The target was an AB hydrolase-1 domain-containing protein from Actinomycetes bacterium.

Target sequence: MIVLALHGFTRAPHHLDALAIACAEQGWSCLRPELAPRWAPIMMNSTLHLNAISRRIAPRLQDEPVTIVGHSAGAAAGAWLATQLIQQQVNINGIVMVDGNDSPNHLIEKAWPLLQDTTIRAVLAPPSPCNRQGMLQKFLDENRPGITTVIPGSGHGDIEVLPSQMYRRICGDTSTSETKQQVLNAVLSAIEDIQEIS

Starting nanobody, numbered sequentially along the chain: QVQLQESGGGLVQAGGSLRLSCAASGTGFRLLTAGWYRQAPGKEREFVAAISSSGRTKYADSVKGRFTISRDNAKNTVYLQMNSLKPEDTAVYYCAVVVRSLVTGKAGLYWGQGTQVTVSS

Computed backbone of the complex, before any changes:
């Protein structure tokens, strides 16, 4: 199985190093494309740019089932990429949304009608500015109840390897090593659950 | 290989009804999610309705209460019943289907060629 791991807005593939290490321990491959150059982070919200990424990565994804794991804006990019990769005959097992947001370009909303038979799980932090006060949780609870897990005390950036003072200041994160581990364990459990359903 | 045959479009007066059909033909696949999108001249393609393999439906706000999506799994066919049609419903309607290959297990997304719906005032 391949885990397609998608970083958040203004972030980079290496911020998901803890997830990649955990995938390796499970015997899973982890592919971590750069969704936007550092100088133009807004590009990860562009369907044209994401379509080009899908064509570039699809050949590497053809021979194994793929689970998408998207953090923050990477959840929105992941939902859109799922529709494009399915069109390119990639076997998408499902999507794990890690404290996700829909993008300003509404990528989750645009993808949603075509993902009705795609397994989705969400691992969420409590409401904060960085998850738009739990807006994705409300959407998922209304449209597909029973797929969300909220990790009490966790922060928006807890899936990432390095705590940032910017996460504390911008998102209000009060993260500890325990909440980071709880988030990682919940993401791994969601991947396993998707794999067993597939 | 999956082929989509769309039918049921045409010209109708405002307040009238049309029923669109999209038949997925071919062998060795299971029909999963299917739906309808539409595109008016000079506008982006927009979502209309979708139905999951379990029968769960979703509608655009602009068509709720007027349009009904349904499916016949024995015929691999999806229907869009369009009632109380308005001039703003004038568009080319495209069927979209997600299938799963019974041979490879891979999913695929296929689009119809489109059928014109014209609602005169």
């Amino acid at each position: 199985m391949i885990v397609l791991a998608l970083h958040g807005f203004t972030r980079a593939p290496h911020h998901l190093d803890a997830l990649a290490i955990a995938c390796a321990e499970q015997g899973w491959s982890c592919l971590r494309p750069e969704l936007a150059p550092r100088w133009a982070p807004i590009m990860m919200n562009s369907t044209l740019h994401l379509n080009a990424i899908s064509r570039r990565i699809a050949p590497r994804l053809q021979d194994e089932p793929v689970t998408i794991v998207g953090h923050s804006a990477g959840a929105a990019a992941g939902a859109w990429l799922a529709t494009q990769l399915i069109q390119q005959q990639v076997n998408i097992n499902g999507i794990v949304m890690v404290d996700g947001n829909d993008s300003p370009n509404h990528l989750i909303e645009k993808a949603w009608p075509l993902l009705q038979d795609t397994t989705i799980r969400a691992v969420l932090a409590p409401p904060s500015p960085c998850n738009r006060q739990g807006m994705l949780q409300k959407f998922l609870d209304e449209n597909r109840p029973g797929i969300t897990t909220v990790i009490p005390g966790s922060g928006h950036g807890d899936i990432e390897v390095l705590p940032s003072q910017m996460y504390r200041r911008i998102c209000g994160d009060t993260s500890t090593s325990e909440t980071k581990q709880q988030v990682l364990n919940a993401v791994l459990s969601a991947i396993e659950d998707i794999q067993e359903i597939s | 290989q999956v082929q989509l045959q769309e039918s049921g479009g045409g010209l109708v007066q405002a307040g009238g009804s049309l029923r669109l059909s999209c038949a997925a033909s071919g062998t060795g696949f299971r029909l999963l999610t299917a739906g309808w999108y539409r595109q008016a001249p000079g506008k982006e393609r927009e979502f209309v309705a979708a139905i999951s393999s379990s029968g769960r439906t979703k509608y655009a706000d602009s068509v709720k209460g007027r349009f009904t999506i349904s499916r016949d799994n024995a015929k691999n066919t999806v229907y869009l019943q369009m009632n109380s049609l308005k001039p703003e419903d004038t568009a080319v309607y495209y069927c979209a289907v997600v299938v799963r290959s019974l041979v490879t297990g891979k999913a695929g997304l296929y689009w119809g060629q489109g059928t014109q719906v014209t609602v005169s005032s």

Every structure and every effect on binding described here was computed rather than measured.

## Variant 1: S52D/Y110K

In the nanobody, Ser52 of CDR2 rested against target Gln116, and Tyr110 of CDR3 grazed target Gln89. Replacing them with aspartate and lysine was predicted to be strongly deleterious. No reliable complex emerged. A carboxylate at position 52 may have been repelled by the target's nearby Asp117, though the lysine could also have been responsible.

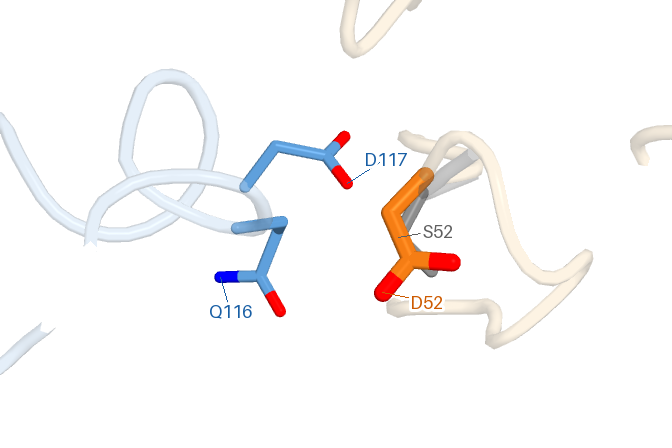
S52D overlaid on the earlier pose near Gln116 and Asp117, with the old side chain in gray, the new one in orange and target residues in blue. Here and below, any dashes link polar atoms that lie close in one sampled model; the text goes by what most predictions agree on, which may be fewer bonds.

## Variant 2: L109Q

Leu109 in CDR3 lay against the target's helical residues Ile86, Gln87 and Leu114. The calculation strongly disfavored glutamine here and could not place the nanobody with confidence. A polar amide was probably a poor substitute for leucine between two hydrophobic target side chains.

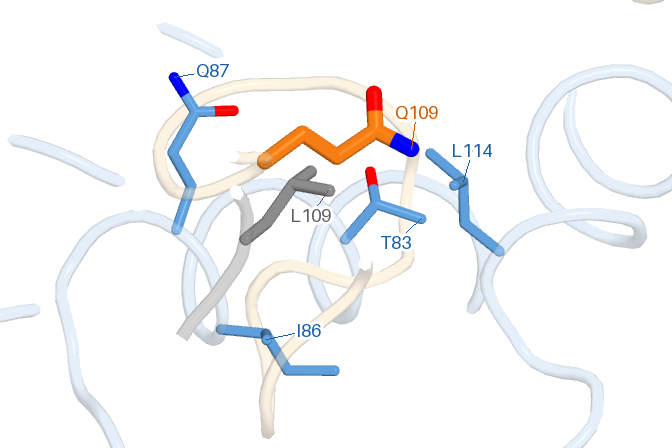
L109Q overlaid on the earlier pose among target Thr83, Ile86, Gln87 and Leu114.

## Variant 3: G105H

Gly105 in CDR3 made only glancing contact with Asn91 in a target loop. Histidine was predicted to be beneficial, and this variant became the running best. His105 touched Asn91 just as lightly, so its own contacts did not explain the gain. Replacing a flexible glycine may have steadied CDR3.

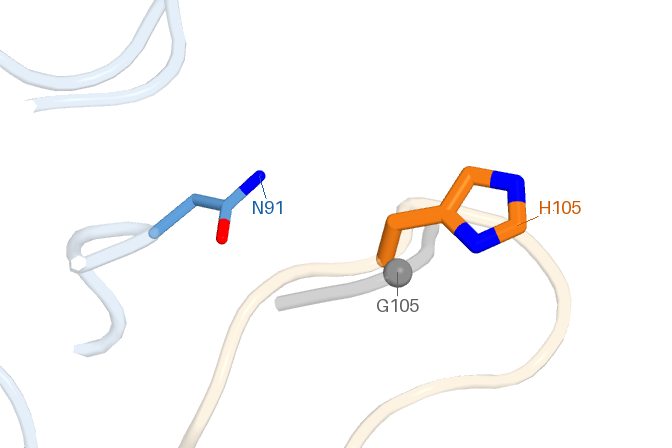
G105H beside target Asn91.

## Variant 4: R56Q/L109W

Arg56 in CDR2 sat near the like charge of target Arg144, while binder Leu109 contacted target Ile86, Gln87 and Leu114. The pair of substitutions was strongly disfavored, leaving the binding mode uncertain. Tryptophan is hydrophobic but may have been too bulky for the leucine's site, although its effect was not separated from that of R56Q.

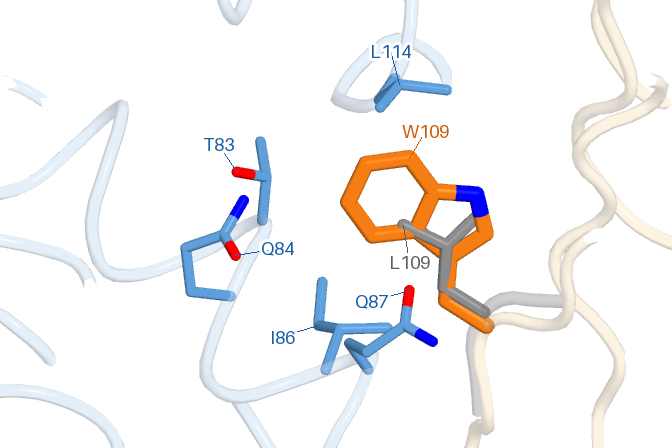
L109W among target Thr83, Gln84, Ile86, Gln87 and Leu114.

## Variant 5: S52V/S53V

Binder Ser52 leaned on target Gln116, and its CDR2 neighbor Ser53 hydrogen-bonded to target Asp117 through both backbone and side chain. Valine at both positions was predicted to be highly deleterious.

Val52 only brushed Gln116, and Val53 had no consistent partner. The damage reached CDR1, where Thr33 lost its packing against Gln116 and its backbone-mediated bonds with Asp117. New contacts elsewhere, including a salt bridge from binder Glu44 to target Lys110, did not compensate. Branched side chains without hydroxyls probably disrupted the polar network around this target loop.

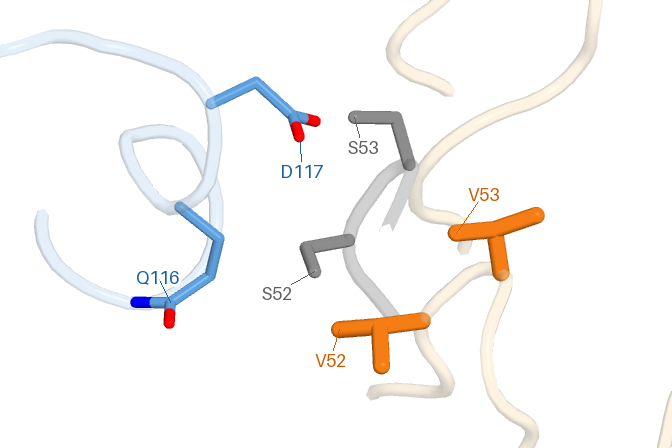
S52V/S53V next to target Gln116 and Asp117.

## Variant 6: T33V

Thr33 in CDR1 contacted target Gln116 and formed backbone and side-chain hydrogen bonds with target Asp117. Valine was disfavored by the calculation. It lay against target Leu114 and Gln116 and kept the bond from its own backbone to Asp117, but the other hydrogen bonds disappeared. Because valine closely matches threonine in shape, the loss most likely reflected the missing hydroxyl.

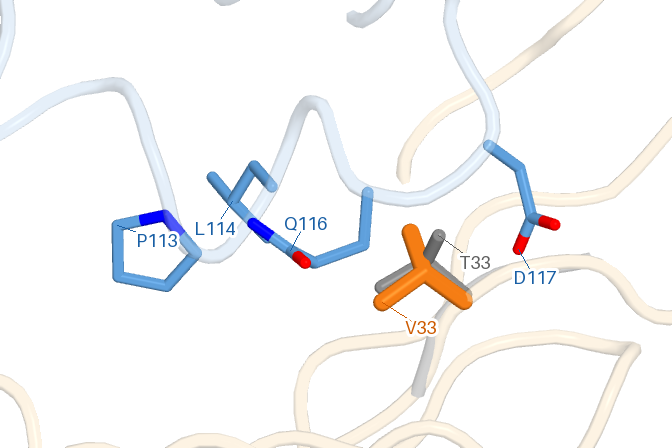
T33V beside target Pro113, Leu114, Gln116 and Asp117.

## Variant 7: T33N/K106Q

Binder Thr33 engaged target Gln116 and Asp117, while Lys106 in CDR3 hydrogen-bonded to target Gln62 and lay along target Gln89. Together, asparagine and glutamine were predicted to be strongly deleterious, and no dependable pose was found. Asparagine can form hydrogen bonds, but perhaps not in the geometry that threonine offered. The loss of the lysine may also have contributed.

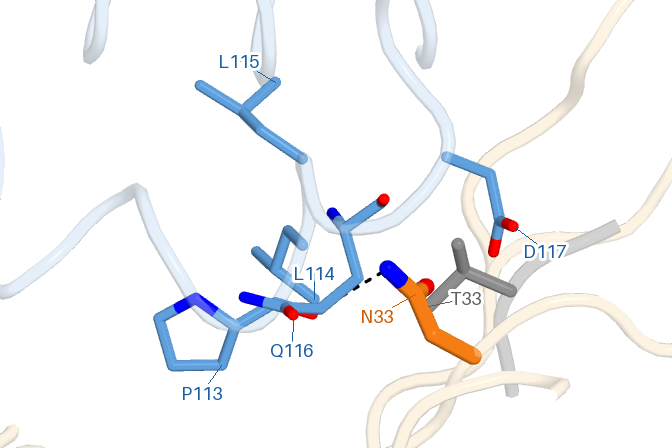
T33N beside the target stretch from Pro113 to Asp117.

## Variant 8: R56Q/K58V

In CDR2, Arg56 was close to target Arg144, and Lys58 touched target Trp112 and hydrogen-bonded to target Asn143. The calculation strongly favored these substitutions, which were carried into the running best.

Gln56 had no persistent target contact, and Val58 now rested against target Gln116. Binder Tyr110 lost a hydrogen bond to target Gln89. Less positive charge near Arg144 may have helped, as may the compact valine, but neither substitution was tried alone. Since R56Q was tolerated here, L109W became the likelier cause of the outcome in variant 4.

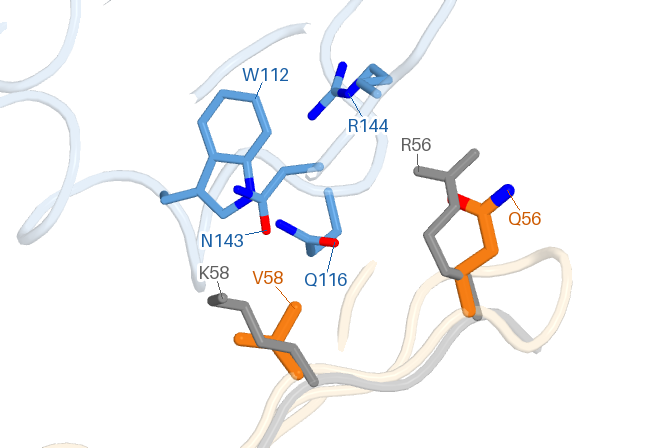
R56Q/K58V near target Trp112, Gln116, Asn143 and Arg144.

## Variant 9: L32V/S52G

Leu32 in CDR1 lay against target Asp117, and binder Ser52 against target Gln116. Shrinking both was predicted to be strongly deleterious. Val32 still reached Asp117, but Gly52 only skimmed Gln116 and Asp117. Binder Thr33 again lost its backbone-mediated bonds with Asp117, and binder Lys106 came away from target Gln89. The resemblance to variant 5 suggested that Ser52 helped hold the target loop in register with CDR1, though L32V may have played a part.

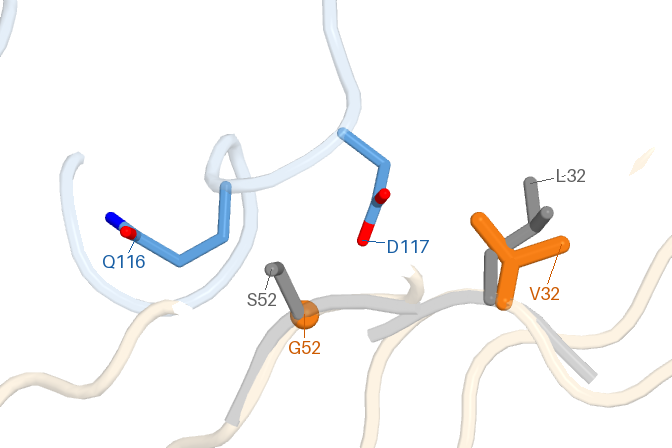
L32V/S52G beside target Gln116 and Asp117.

## Variant 10: K106R

Binder Lys106 hydrogen-bonded to target Gln62 and contacted target Gln89. Arginine, which preserves the positive charge, was disfavored.

Arg106 lay against Gln62, kept the hydrogen bond to it and added bonds to the backbones of Gln62 and Gln89. Binder Tyr110 also regained its bond to Gln89. However, binder Ala107 lost contact with target Ile86. The larger side chain may have shifted CDR3, trading useful hydrophobic contact for exposed hydrogen bonds, which often add little because water competes for them.

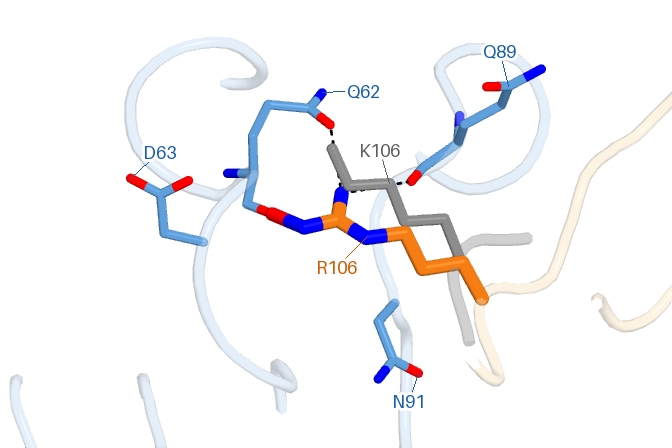
K106R near target Gln62, Asp63, Gln89 and Asn91.

## Variant 11: A50S/S53T

Ala50 in CDR2 sat against target Pro113, and binder Ser53 hydrogen-bonded to target Asp117. These conservative substitutions were predicted to be highly deleterious.

Ser50 stayed against Pro113 and added a hydrogen bond to its backbone. Thr53 kept the bonds to Asp117 and also pressed against it, while binder Tyr110 bonded to target Gln89. The contacts therefore did not explain the result. The cost of burying a hydroxyl at position 50 or crowding from the extra methyl at position 53 could have been responsible.

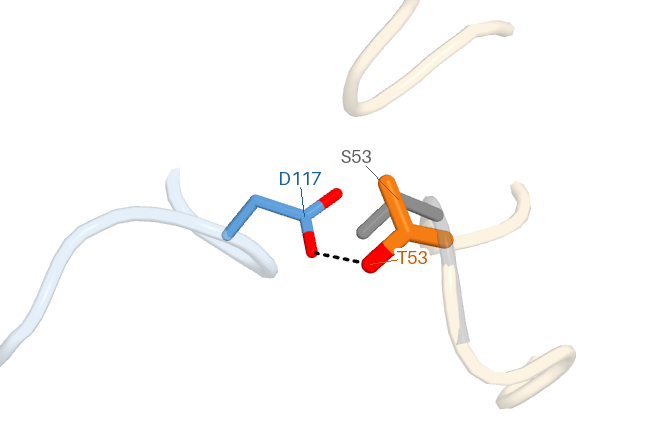
S53T beside target Asp117.

## Variant 12: S52R/R100P

Binder Ser52 contacted target Gln116, whereas Arg100 in CDR3 only lightly touched target Asn91. The calculation strongly disfavored the combination and gave no trustworthy arrangement of the two chains. Arginine was probably too large for the serine's site, and proline may have distorted the CDR3 backbone. Either could have been enough.

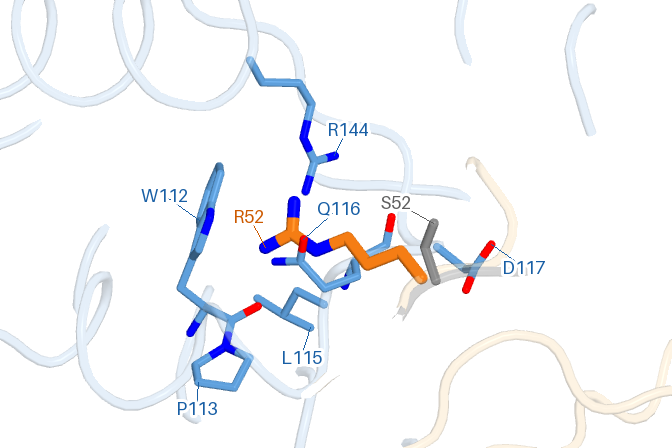
S52R overlaid on the earlier pose near target Trp112, Pro113, Gln116, Asp117 and Arg144.

## Variant 13: Q56R/A107M

Binder Gln56 had no regular target partner, and Ala107 in CDR3 touched target Ile86. Restoring arginine while introducing methionine was predicted to be beneficial, and both entered the running best.

Met107 reached beyond Ile86 to target Asn91 and Ile92, plausibly filling hydrophobic space that alanine had left open. Arg56 hydrogen-bonded to the backbone and side chain of target Gln116, despite again lying near target Arg144. Binder Arg100 gained a bond to the Ile92 backbone, while binder Lys106 lost its bond to target Gln62. The gain could not be assigned to one substitution, but the return of Arg56 suggested that Val58 had mattered in variant 8.

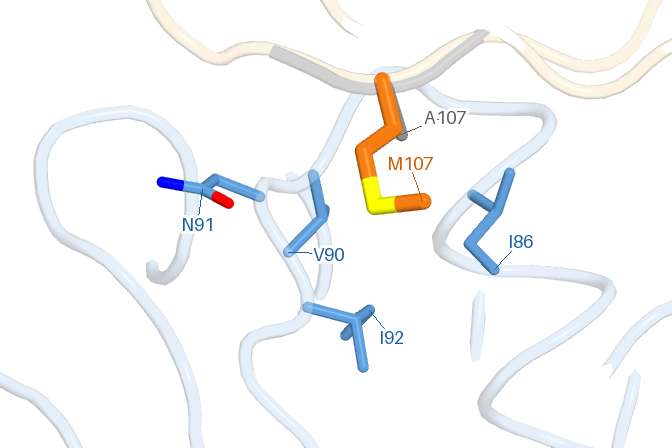
A107M among target Ile86, Val90, Asn91 and Ile92.

## Variant 14: A50G/S54H

In CDR2, Ala50 rested on target Pro113, and Ser54 made marginal contact with target Asp117. This variant was disfavored. Gly50 no longer held any contact with the target, while His54 remained as peripheral as the serine. Losing the methyl group against the proline ring was the more apparent explanation, although it was not tested alone.

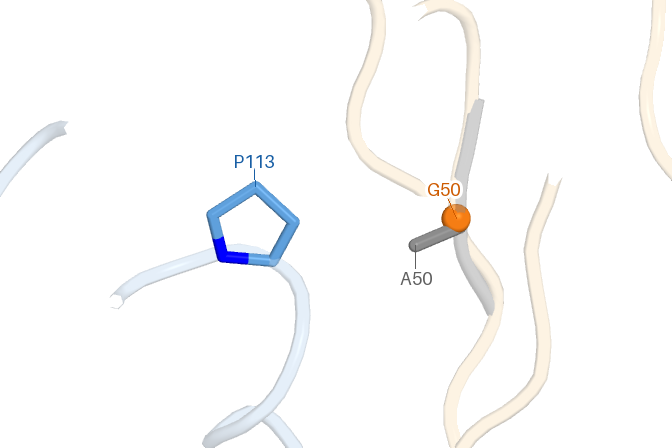
A50G facing target Pro113.

## Variant 15: S52I/L109D

Binder Ser52 adjoined target Gln116, and binder Leu109 lay against target Gln87 and Leu114. Isoleucine and aspartate were together predicted to be strongly deleterious, with no convincing complex. Both echoed earlier losses: a larger side chain at position 52 probably crowded the loop, and a charge at position 109 would be costly to bury against Leu114.

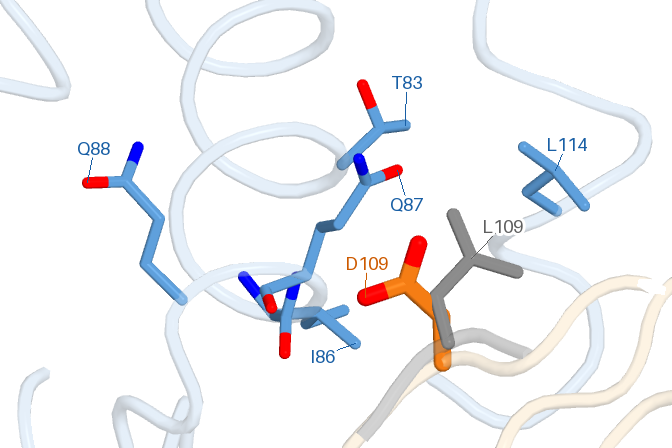
L109D overlaid on the earlier pose near target Thr83, Ile86, Gln87, Gln88 and Leu114.

## Variant 16: G108L

Gly108 in CDR3 just brushed target Ile86. Leucine was strongly disfavored by the calculation.

Leu108 contacted target Gln89, and binder Lys106 recovered its bond to target Gln62. However, binder Arg100 lost its hydrogen bonds to target Asn91 and Ile92, and binder Thr33 lost contact with target Leu114. Such scattered changes suggested that the nanobody had shifted, perhaps because this position needed glycine's small size or backbone freedom.

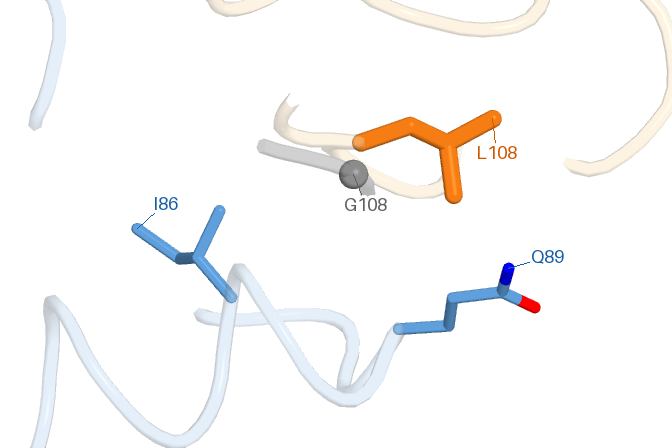
G108L near target Ile86 and Gln89.

## Variant 17: L32I/L109F

Binder Leu32 touched target Asp117, and binder Leu109 touched target Gln87 and Leu114. These substitutions kept both positions hydrophobic and were predicted to be strongly deleterious. The pose could not be established with confidence. As with tryptophan, an aromatic ring may not have fitted at position 109, although the altered branching at position 32 could also have mattered.

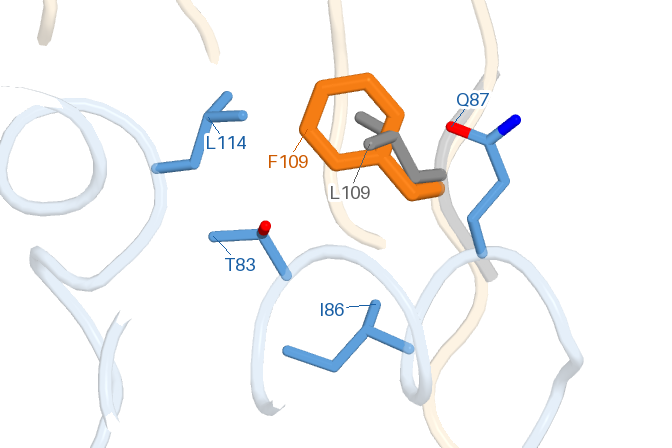
L109F overlaid on the earlier pose among target Thr83, Ile86, Gln87 and Leu114.

## The final design

Variant 13 was the overall best. It carried K58V/G105H/A107M relative to the start, with position 56 back to arginine. The calculation strongly favored it over the starting nanobody and modelled its interface with confidence.

Final sequence: QVQLQESGGGLVQAGGSLRLSCAASGTGFRLLTAGWYRQAPGKEREFVAAISSSGRTVYADSVKGRFTISRDNAKNTVYLQMNSLKPEDTAVYYCAVVVRSLVTHKMGLYWGQGTQVTVSS

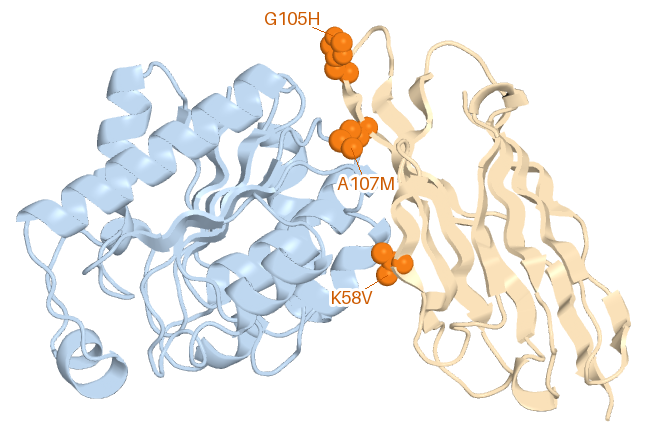
The whole final complex, with the target in pale blue, the binder in pale orange and the side chains that differ from the start as orange spheres.

## What the target wants from a binder

At the target's Gln116–Asp117 loop, the predictions favored small hydroxyl-bearing side chains: Thr33 and Ser53 to hydrogen-bond with Asp117, and Ser52 to fit against Gln116. Binder Leu32, Arg56 and Val58 surrounded this polar core. The evidence was most direct for Thr33, because positions 52 and 53 were only changed in combinations, all of them disfavored.

On the target's helices, the predictions favored closely fitting nonpolar side chains. Binder Ala50 and framework Phe47 covered Pro113, while framework Tyr37 and Leu109 met Leu114, although the framework residues were never varied. Every variant that replaced Leu109, whether with a polar, charged or aromatic residue, was strongly disfavored.

Elsewhere in CDR3, the favored design placed a long, flexible methionine at position 107 against target Ile86, Asn91 and Ile92. It also had Arg100 bonded to the same target loop, histidine at position 105, lysine rather than arginine at 106, and glycine at 108. The predictions argued against disturbing the bonds to Asp117, adding bulk at positions 52, 108 or 109, and assuming that extra hydrogen bonds alone would improve a design.